The target was an Apple domain-containing protein from Rotaria sp. Silwood2, possibly a single domain of it.

Target sequence: MIMSSMIDVEFRCPNASCYPLAKISVSRLLYCQTACLAQERCRTINFHQSNNLCELFAEVPDNNDTILANTGTVLMTIIDGTRVPFD

Starting nanobody (VHH), numbered sequentially like the target: QVQLVETGGGLVQAGGSLRLSCAASGRTISGYDIAWFRQAPGTEREFVALILSGGGTDYADSVKGRFVISRDNDKNMAYLQMNSLKSEDTAIYYCGAVESLPGIIYYGPIFFDYWGQGTQVTVSS

This is the structural model for those sequences.
């Protein structure tokens, strides 16, 4: 399973009913990524480098309102079943 | 191995208060994180409040300042004090339990292994 990354941004829940699946203290982005890949419902992570906080979400960013600037944070999303396009 | 039973639901007027209880049996809850969720018709079960085995708490934004979660490990109980109730608080309330792990806070219902049957809370305007 492949994840794409964006640096210095975070995923922001689009509404009040959106809440993280879990918050996990991990020292490395790789562990945050691995935790998401192990959970079938996880689609998106925020990794906050300053306090080693990994947030897991079932939602994906789908517009600019769900992606906010946040220095030192890495946003990663799962790219399910993405096929390389043929020209 | 952990059995949970919710009590304390009922009909209450807007602005009123209710206290829900979650009675556990089979095992002590001392090693468990306990959470309350709620489900209104046509919706998914949503997070309300969490209390960690060590006593730390967290709340959904919609209930912050109005609801207080607590636990009594000696009585094997968890509680949800609901104040300043609103019509949008109408739902079936469930308590859930998951084994506490260091450095992990669970919010999604999928992570909770044990559930009660639920108790109905109805807030009339």
């Amino acid at each position: 399973m492949i994840m794409s990354s964006m640096i210095d941004v975070e995923f922001r829940c689009p509404n009040a009913s959106c809440y993280p699946l879990a918050k996990i203290s991990v020292s490395r982005l790789l562990y945050c990524q691995t935790a998401c890949l192990a959970q079938e419902r996880c689609r998106t992570i925020n990794f906050h480098q300053s306090n080693n906080l990994c947030e897991l979400f079932a939602e994906v960013p789908d517009n600019n309102d769900t992606i906010l600037a946040n220095t030192g944070t890495v946003l990663m999303t799962i790219i399910d079943g993405t096929r390389v396009p043929f020209d | 191995q952990v059995q949970l039973v919710e009590t304390g639901g009922g009909l209450v007027q807007a602005g009123g208060s209710l206290r829900l209880s979650c009675a556990a049996s089979g095992r002590t809850i001392s090693g468990y994180d306990i959470a309350w969720f709620r489900q209104a018709p046509g919706t998914e079960r949503e997070f309300v409040a969490l209390i960690l085995s060590g006593g730390g708490t967290d709340y959904a934004d919609s209930v912050k300042g109005r609801f207080v979660i607590s636990r009594d490990n000696d009585k094997n109980m968890a509680y949800l004090q609901m104040n300043s109730l609103k019509s949008e608080d109408t739902a079936i309330y469930y308590c859930g339990a998951v084994e506490s792990l260091p450095g992990i806070i669970y919010y999604g219902p999928i992570f909770f292994d044990y559930w009660g049957q639920g108790t109905q809370v109805t807030v009339s305007s």

All structures and binding outcomes here were computed, and none was checked by experiment.

The first design made the replacements D58E and Y106Q in the starting nanobody. The bottom line was far poorer predicted binding. D58, in CDR2, had only grazed target Y19 and K23, while Y106, in CDR3, had grazed target L21 and A22. The variant could not be placed reliably on the target. Such light contacts did not explain so large a loss, and the starting nanobody remained the incumbent.

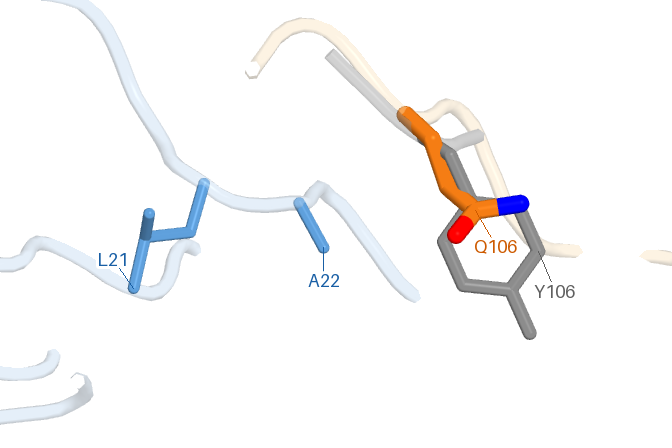
Y106Q near target L21 and A22, with the old side chain gray, the new one orange and target residues blue. The close-ups each come from a single predicted structure, whose polar contacts are dashed; only those that persist from model to model count as bonds in the text.

In the design with I104W and G108E, both in CDR3, the binder's modelled hold was far weaker. I104 had rested against target I24, and G108 had formed a backbone-to-backbone hydrogen bond with target L21. No dependable complex emerged. The large tryptophan or the long, charged glutamate may have disturbed the loop's close approach to that target strand.

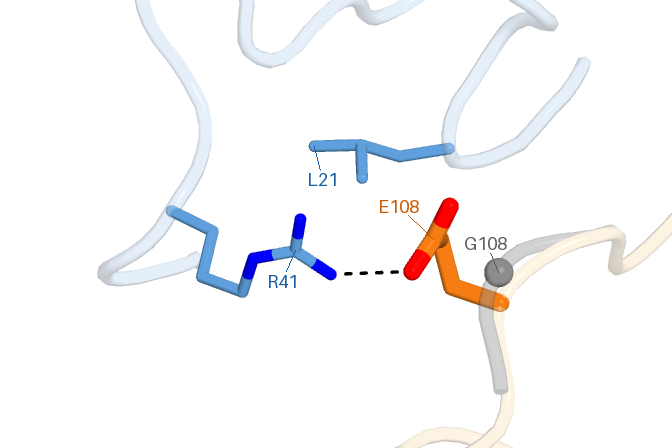
G108E with target L21 and R41.

As a result of G103Q and F111Q, predicted affinity decreased sharply. G103 had hydrogen-bonded to target S25, backbone to backbone, and F111, further along CDR3, had lain against target L21, A22 and Q39. The variant's position was uncertain. Glycine allows backbone shapes that other residues resist, and glutamine is a poor substitute for a hydrophobic ring, so either replacement could have been responsible.

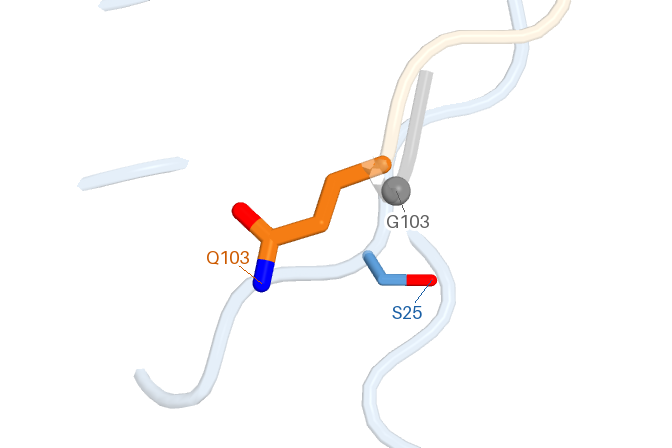
G103Q beside target S25.

I105T and Y107F in the binder's CDR3, compared with the incumbent, produced roughly equivalent predicted binding. T105 kept the backbone hydrogen bond that I105 had made with target K23. F107 preserved the tyrosine's backbone bond to target L21 and its packing with Y19, A22 and K23, and also pressed against P20 and L21. Elsewhere, binder D58 gained a hydrogen bond to target Y19. Threonine branches near the backbone like isoleucine, and phenylalanine keeps the ring, which may explain the tolerance. Neither was carried forward.

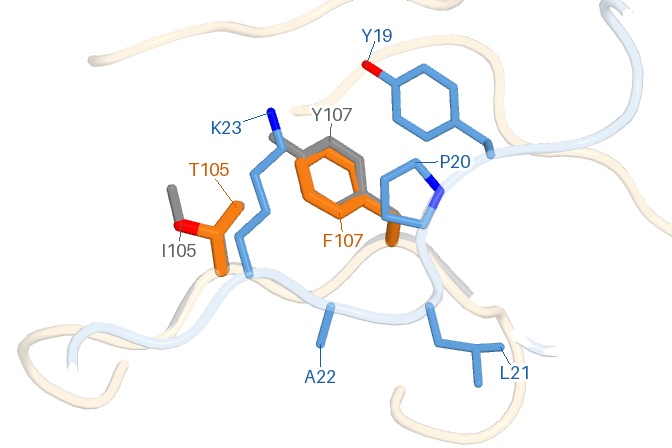
Y107F and I105T with target Y19, P20, L21, A22 and K23.

The bottom line on G103E and F111D was much poorer predicted binding. Acidic residues took the place of the glycine bonded to target S25 and the ring against target L21, A22 and Q39, and the binder found no convincing position. Aspartate is short and costly to strip of water, so it probably suited that largely nonpolar patch badly, although G103E may also have contributed.

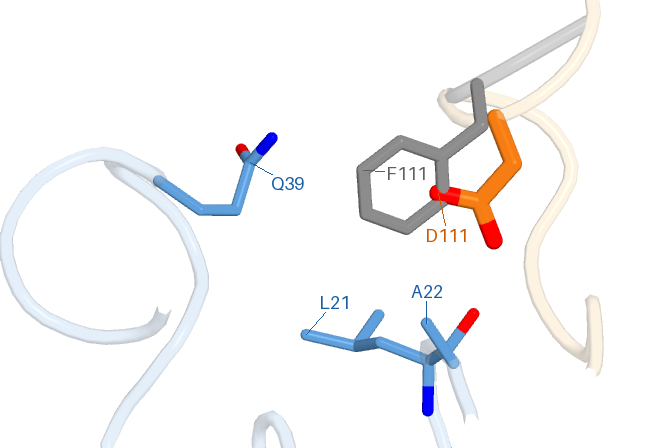
F111D, laid onto the incumbent's pose, with target L21, A22 and Q39.

In the Y59F and Y107P design, the expected hold on the target was much weaker. Y59, in CDR2, had made a hydrogen bond involving backbone with target Y19, and Y107 had paired its backbone with target L21. No reliable arrangement was found. Proline has neither an aromatic ring nor a backbone NH to donate, making it the likelier culprit, though Y59F was not tested alone.

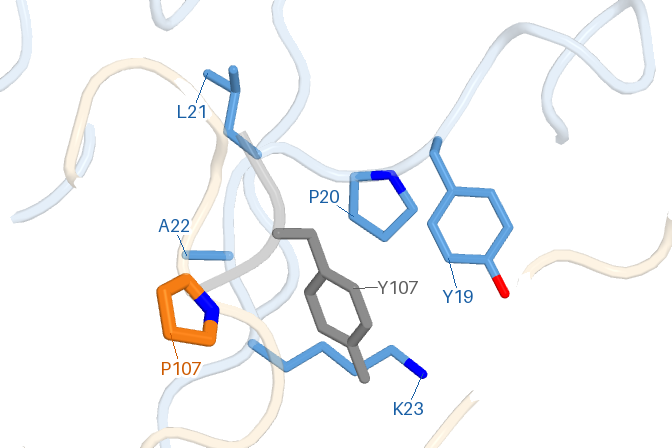
Y107P, overlaid on the incumbent's pose, with target Y19 through K23.

With I104P, Y106I, Y107Q and F111R, computed affinity decreased steeply, and the complex was left undefined. Proline entered the CDR3 stretch that ran alongside the target strand, at the position touching target I24. The rings at binder 106, 107 and 111, all near target L21 and A22, disappeared together. Both backbone pairing and hydrophobic packing may have suffered.

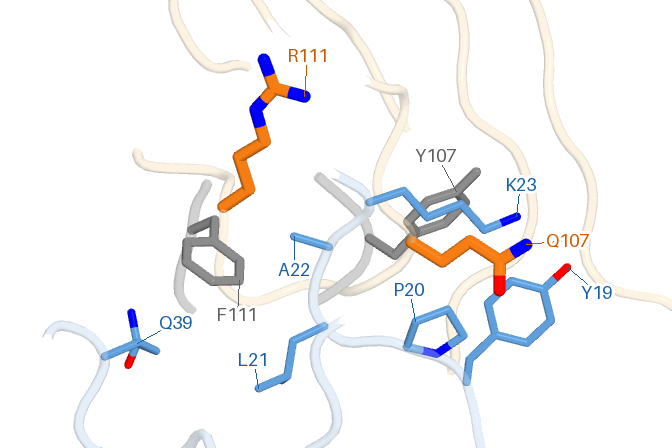
Y107Q and F111R, laid onto the incumbent's pose, with target Y19 through K23 and Q39.

I104M, I105L, I110R and F111W produced far looser predicted binding than the incumbent. I104, I105 and F111 had met the target around I24, K23 and L21 respectively, and their replacements stayed hydrophobic but changed shape. I110, also in CDR3, had leaned on target R41, where an arginine would bring like charges together. Repulsion or poor fit was plausible, but there was no trustworthy complex to distinguish them.

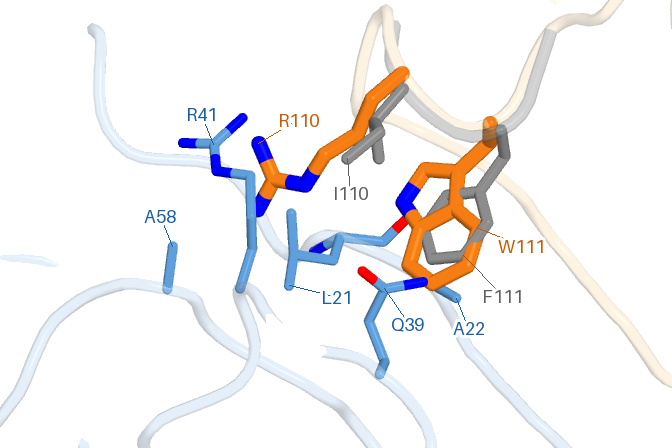
F111W and I110R, overlaid on the incumbent's pose, with target L21, A22, Q39, R41 and A58.

For D58F and I104D, the bottom line was far poorer modelled binding, with no settled placement. The design removed an acid near target K23 and put another where isoleucine had met target I24. Aspartate offers little to a hydrophobic neighbour. However, the designs with tryptophan or methionine at binder 104 had also fared badly, so hydrophobicity alone might not be enough there.

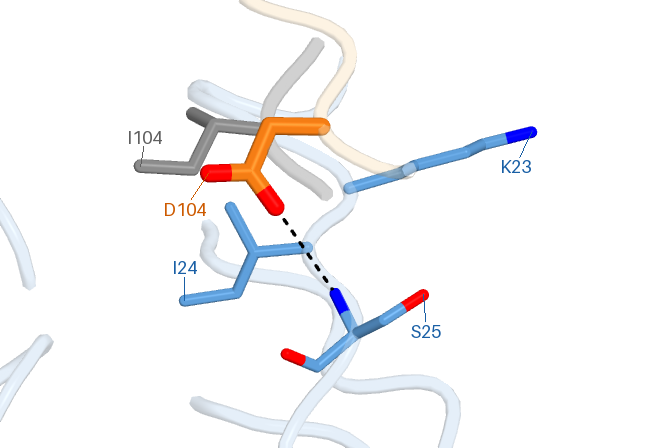
I104D with target K23, I24 and S25.

In the D58G and I105V design, the binder's predicted hold was far weaker. D58 had lightly touched target Y19 and K23, and I105 had bonded to the K23 backbone. The variant had no dependable position. Valine could in principle make the same bond, and threonine had been tolerated there alongside Y107F. Suspicion therefore leaned toward D58G, although the contacts gave no clear explanation.

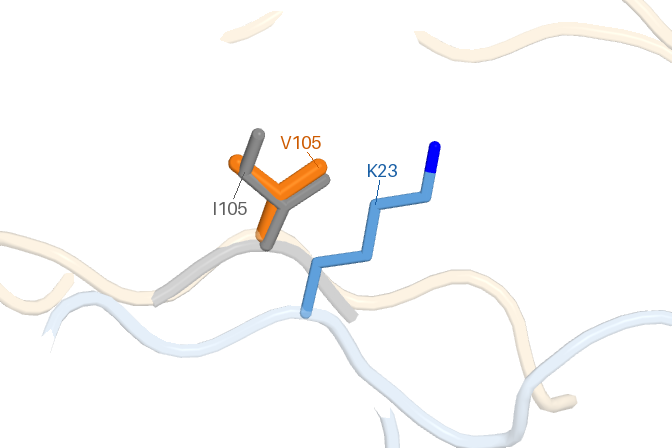
I105V, laid onto the incumbent's pose, beside target K23.

As a result of I34F, S100F, G103K and I110G, expected affinity decreased greatly. Neither I34 in CDR1 nor S100 in CDR3 had consistently touched the target, but bulky rings there could have altered the binder's own structure. The design also lost the glycine facing target S25 and the side chain meeting target R41. With no credible complex, these effects could not be separated.

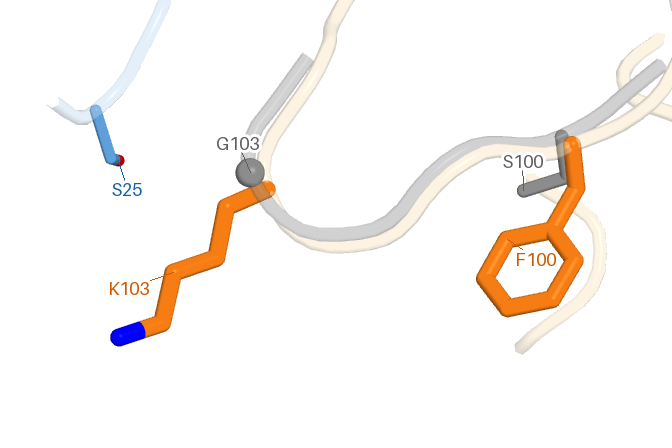
G103K and S100F, overlaid on the incumbent's pose, with target S25.

Y107E and F111Q in the binder produced much looser computed binding than the incumbent. The original rings had together covered target Y19, L21, A22, K23 and Q39, and the variant could not be positioned with any certainty. Flexible polar side chains probably could not replace that broad packing surface.

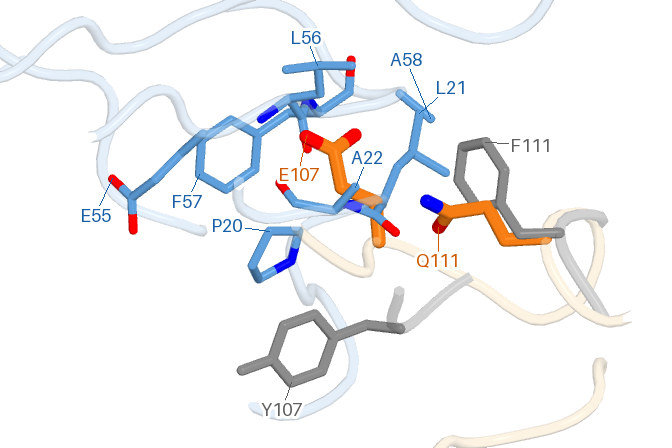
Y107E and F111Q, laid onto the incumbent's pose, with target P20, L21, A22 and E55 through A58.

The bottom line on G103N, I104F, Y107D and G108S was far poorer predicted binding. These binder positions had lined the target strand from S25 back to L21, and no clear binding arrangement survived. Exchanging the ring at 107 for a small acid was one plausible cause, as was disturbing the end of the loop that met target I24 and S25.

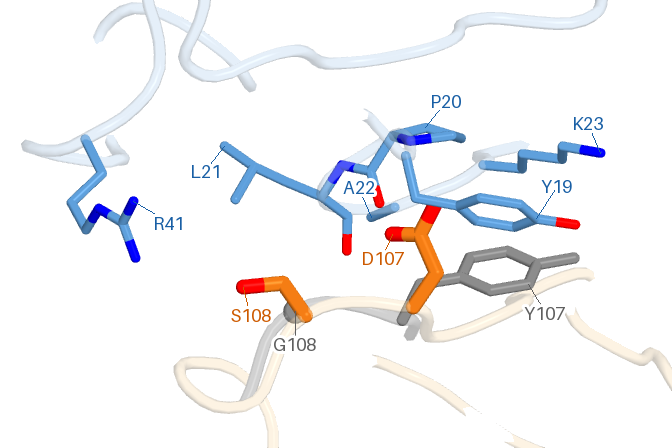
Y107D and G108S, overlaid on the incumbent's pose, with target Y19 through K23 and R41.

In the design with G103S, Y106F, Y107M and G108R, the modelled hold was much weaker and the placement unreliable. Both glycines that had bonded to the target backbone, at S25 and L21, gained side chains. Methionine lacked the flat face that Y107 had presented to target Y19, A22 and K23, and arginine at 108 might have been repelled by nearby target R41.

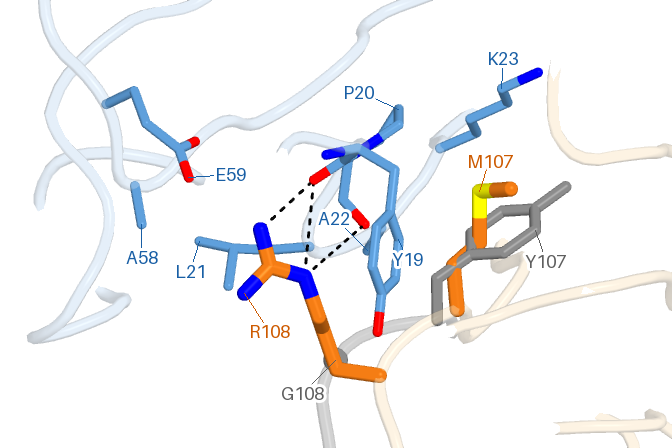
Y107M and G108R with target Y19 through K23, A58 and E59.

As a result of G108S and I110E, predicted affinity increased. S108 kept the backbone bond to target L21, added packing against that residue and hydrogen-bonded to target R41. Where I110 had simply rested against R41, E110 formed a salt bridge with it. Giving the arginine polar and oppositely charged partners probably helped, though neither replacement was isolated. Both were carried forward in the new incumbent.

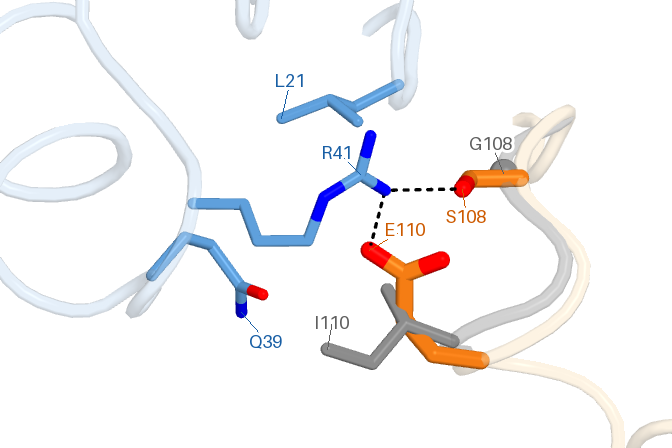
G108S and I110E with target L21, Q39 and R41.

G54D, E99R, L101R and the reversion S108G produced tighter predicted binding than that incumbent. Binder positions 54 in CDR2 and 99 and 101 in CDR3 made no lasting target contact before or after. G108 retained the backbone bond to target L21 but lost serine's packing and its bond to R41, and binder D58 lost a salt bridge with target K23. The contacts thus did not explain the gain, which might have come from loop shape or overall charge. This design became the incumbent, with E110 retained.

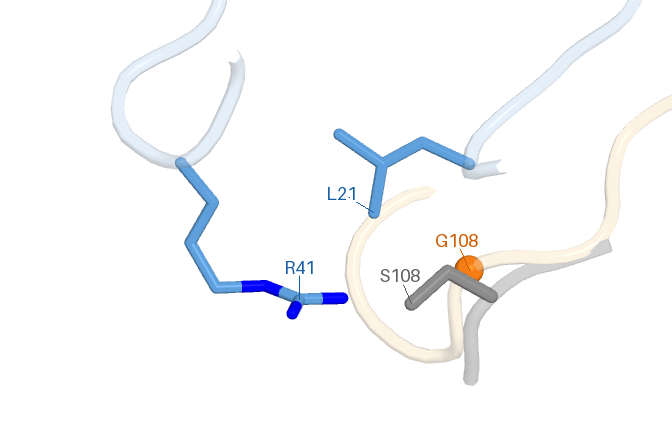
S108G with target L21 and R41.

The bottom line on D58L, G103Q, I105Y and F111W was far poorer predicted binding than the incumbent's. D58 had been brushing target K23, G103 and I105 had bonded to the target backbone at S25 and K23, and F111 had fitted against target L21, A22 and Q39. No reliable complex formed. Larger side chains may have crowded the paired backbones or the phenylalanine's site, and none of these replacements was kept.

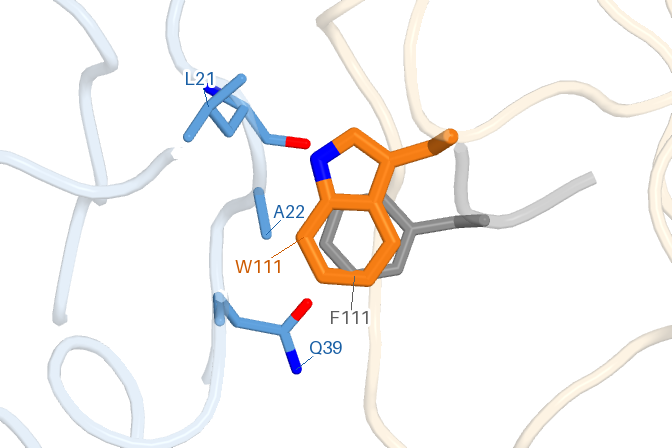
F111W with target L21, A22 and Q39.

The best design overall differed from the start by G54D, E99R, L101R and I110E. Its predicted binding was far better than the starting nanobody's, and its modelled interface was moderately confident.

Best design: QVQLVETGGGLVQAGGSLRLSCAASGRTISGYDIAWFRQAPGTEREFVALILSDGGTDYADSVKGRFVISRDNDKNMAYLQMNSLKSEDTAIYYCGAVRSRPGIIYYGPEFFDYWGQGTQVTVSS

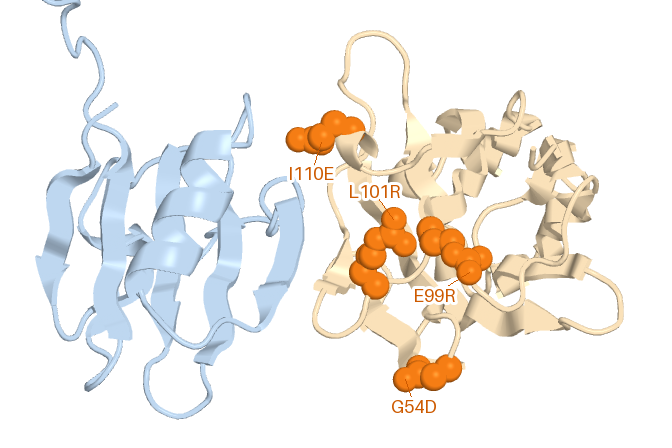
The whole final complex, with the target pale blue, the binder pale orange and side chains that differ from the start as orange spheres.

The predictions favored a CDR3 laid along the target strand from L21 to S25, with backbone hydrogen bonds from binder G103 to S25, I105 to K23, and Y107 and G108 to L21. Around this pairing they favored isoleucine at 104 against target I24, an aromatic ring at 107 over target P20 through K23, and phenylalanine at 111 against target L21, A22 and Q39. Framework F47 added packing with target Y19. Glutamate at 110, opposite target R41, was present in both improved designs. Position 108 accepted glycine or serine, and threonine at 105 was tolerated together with phenylalanine at 107.

The predictions disfavored designs with proline in the paired stretch, a nonaromatic residue at 107, a long charged side chain at 108, or arginine facing target R41. Every design that replaced binder D58, G103, I104, Y106 or F111 also fared far worse. Because replacements always came in groups, the results supported keeping those residues without showing that each was essential.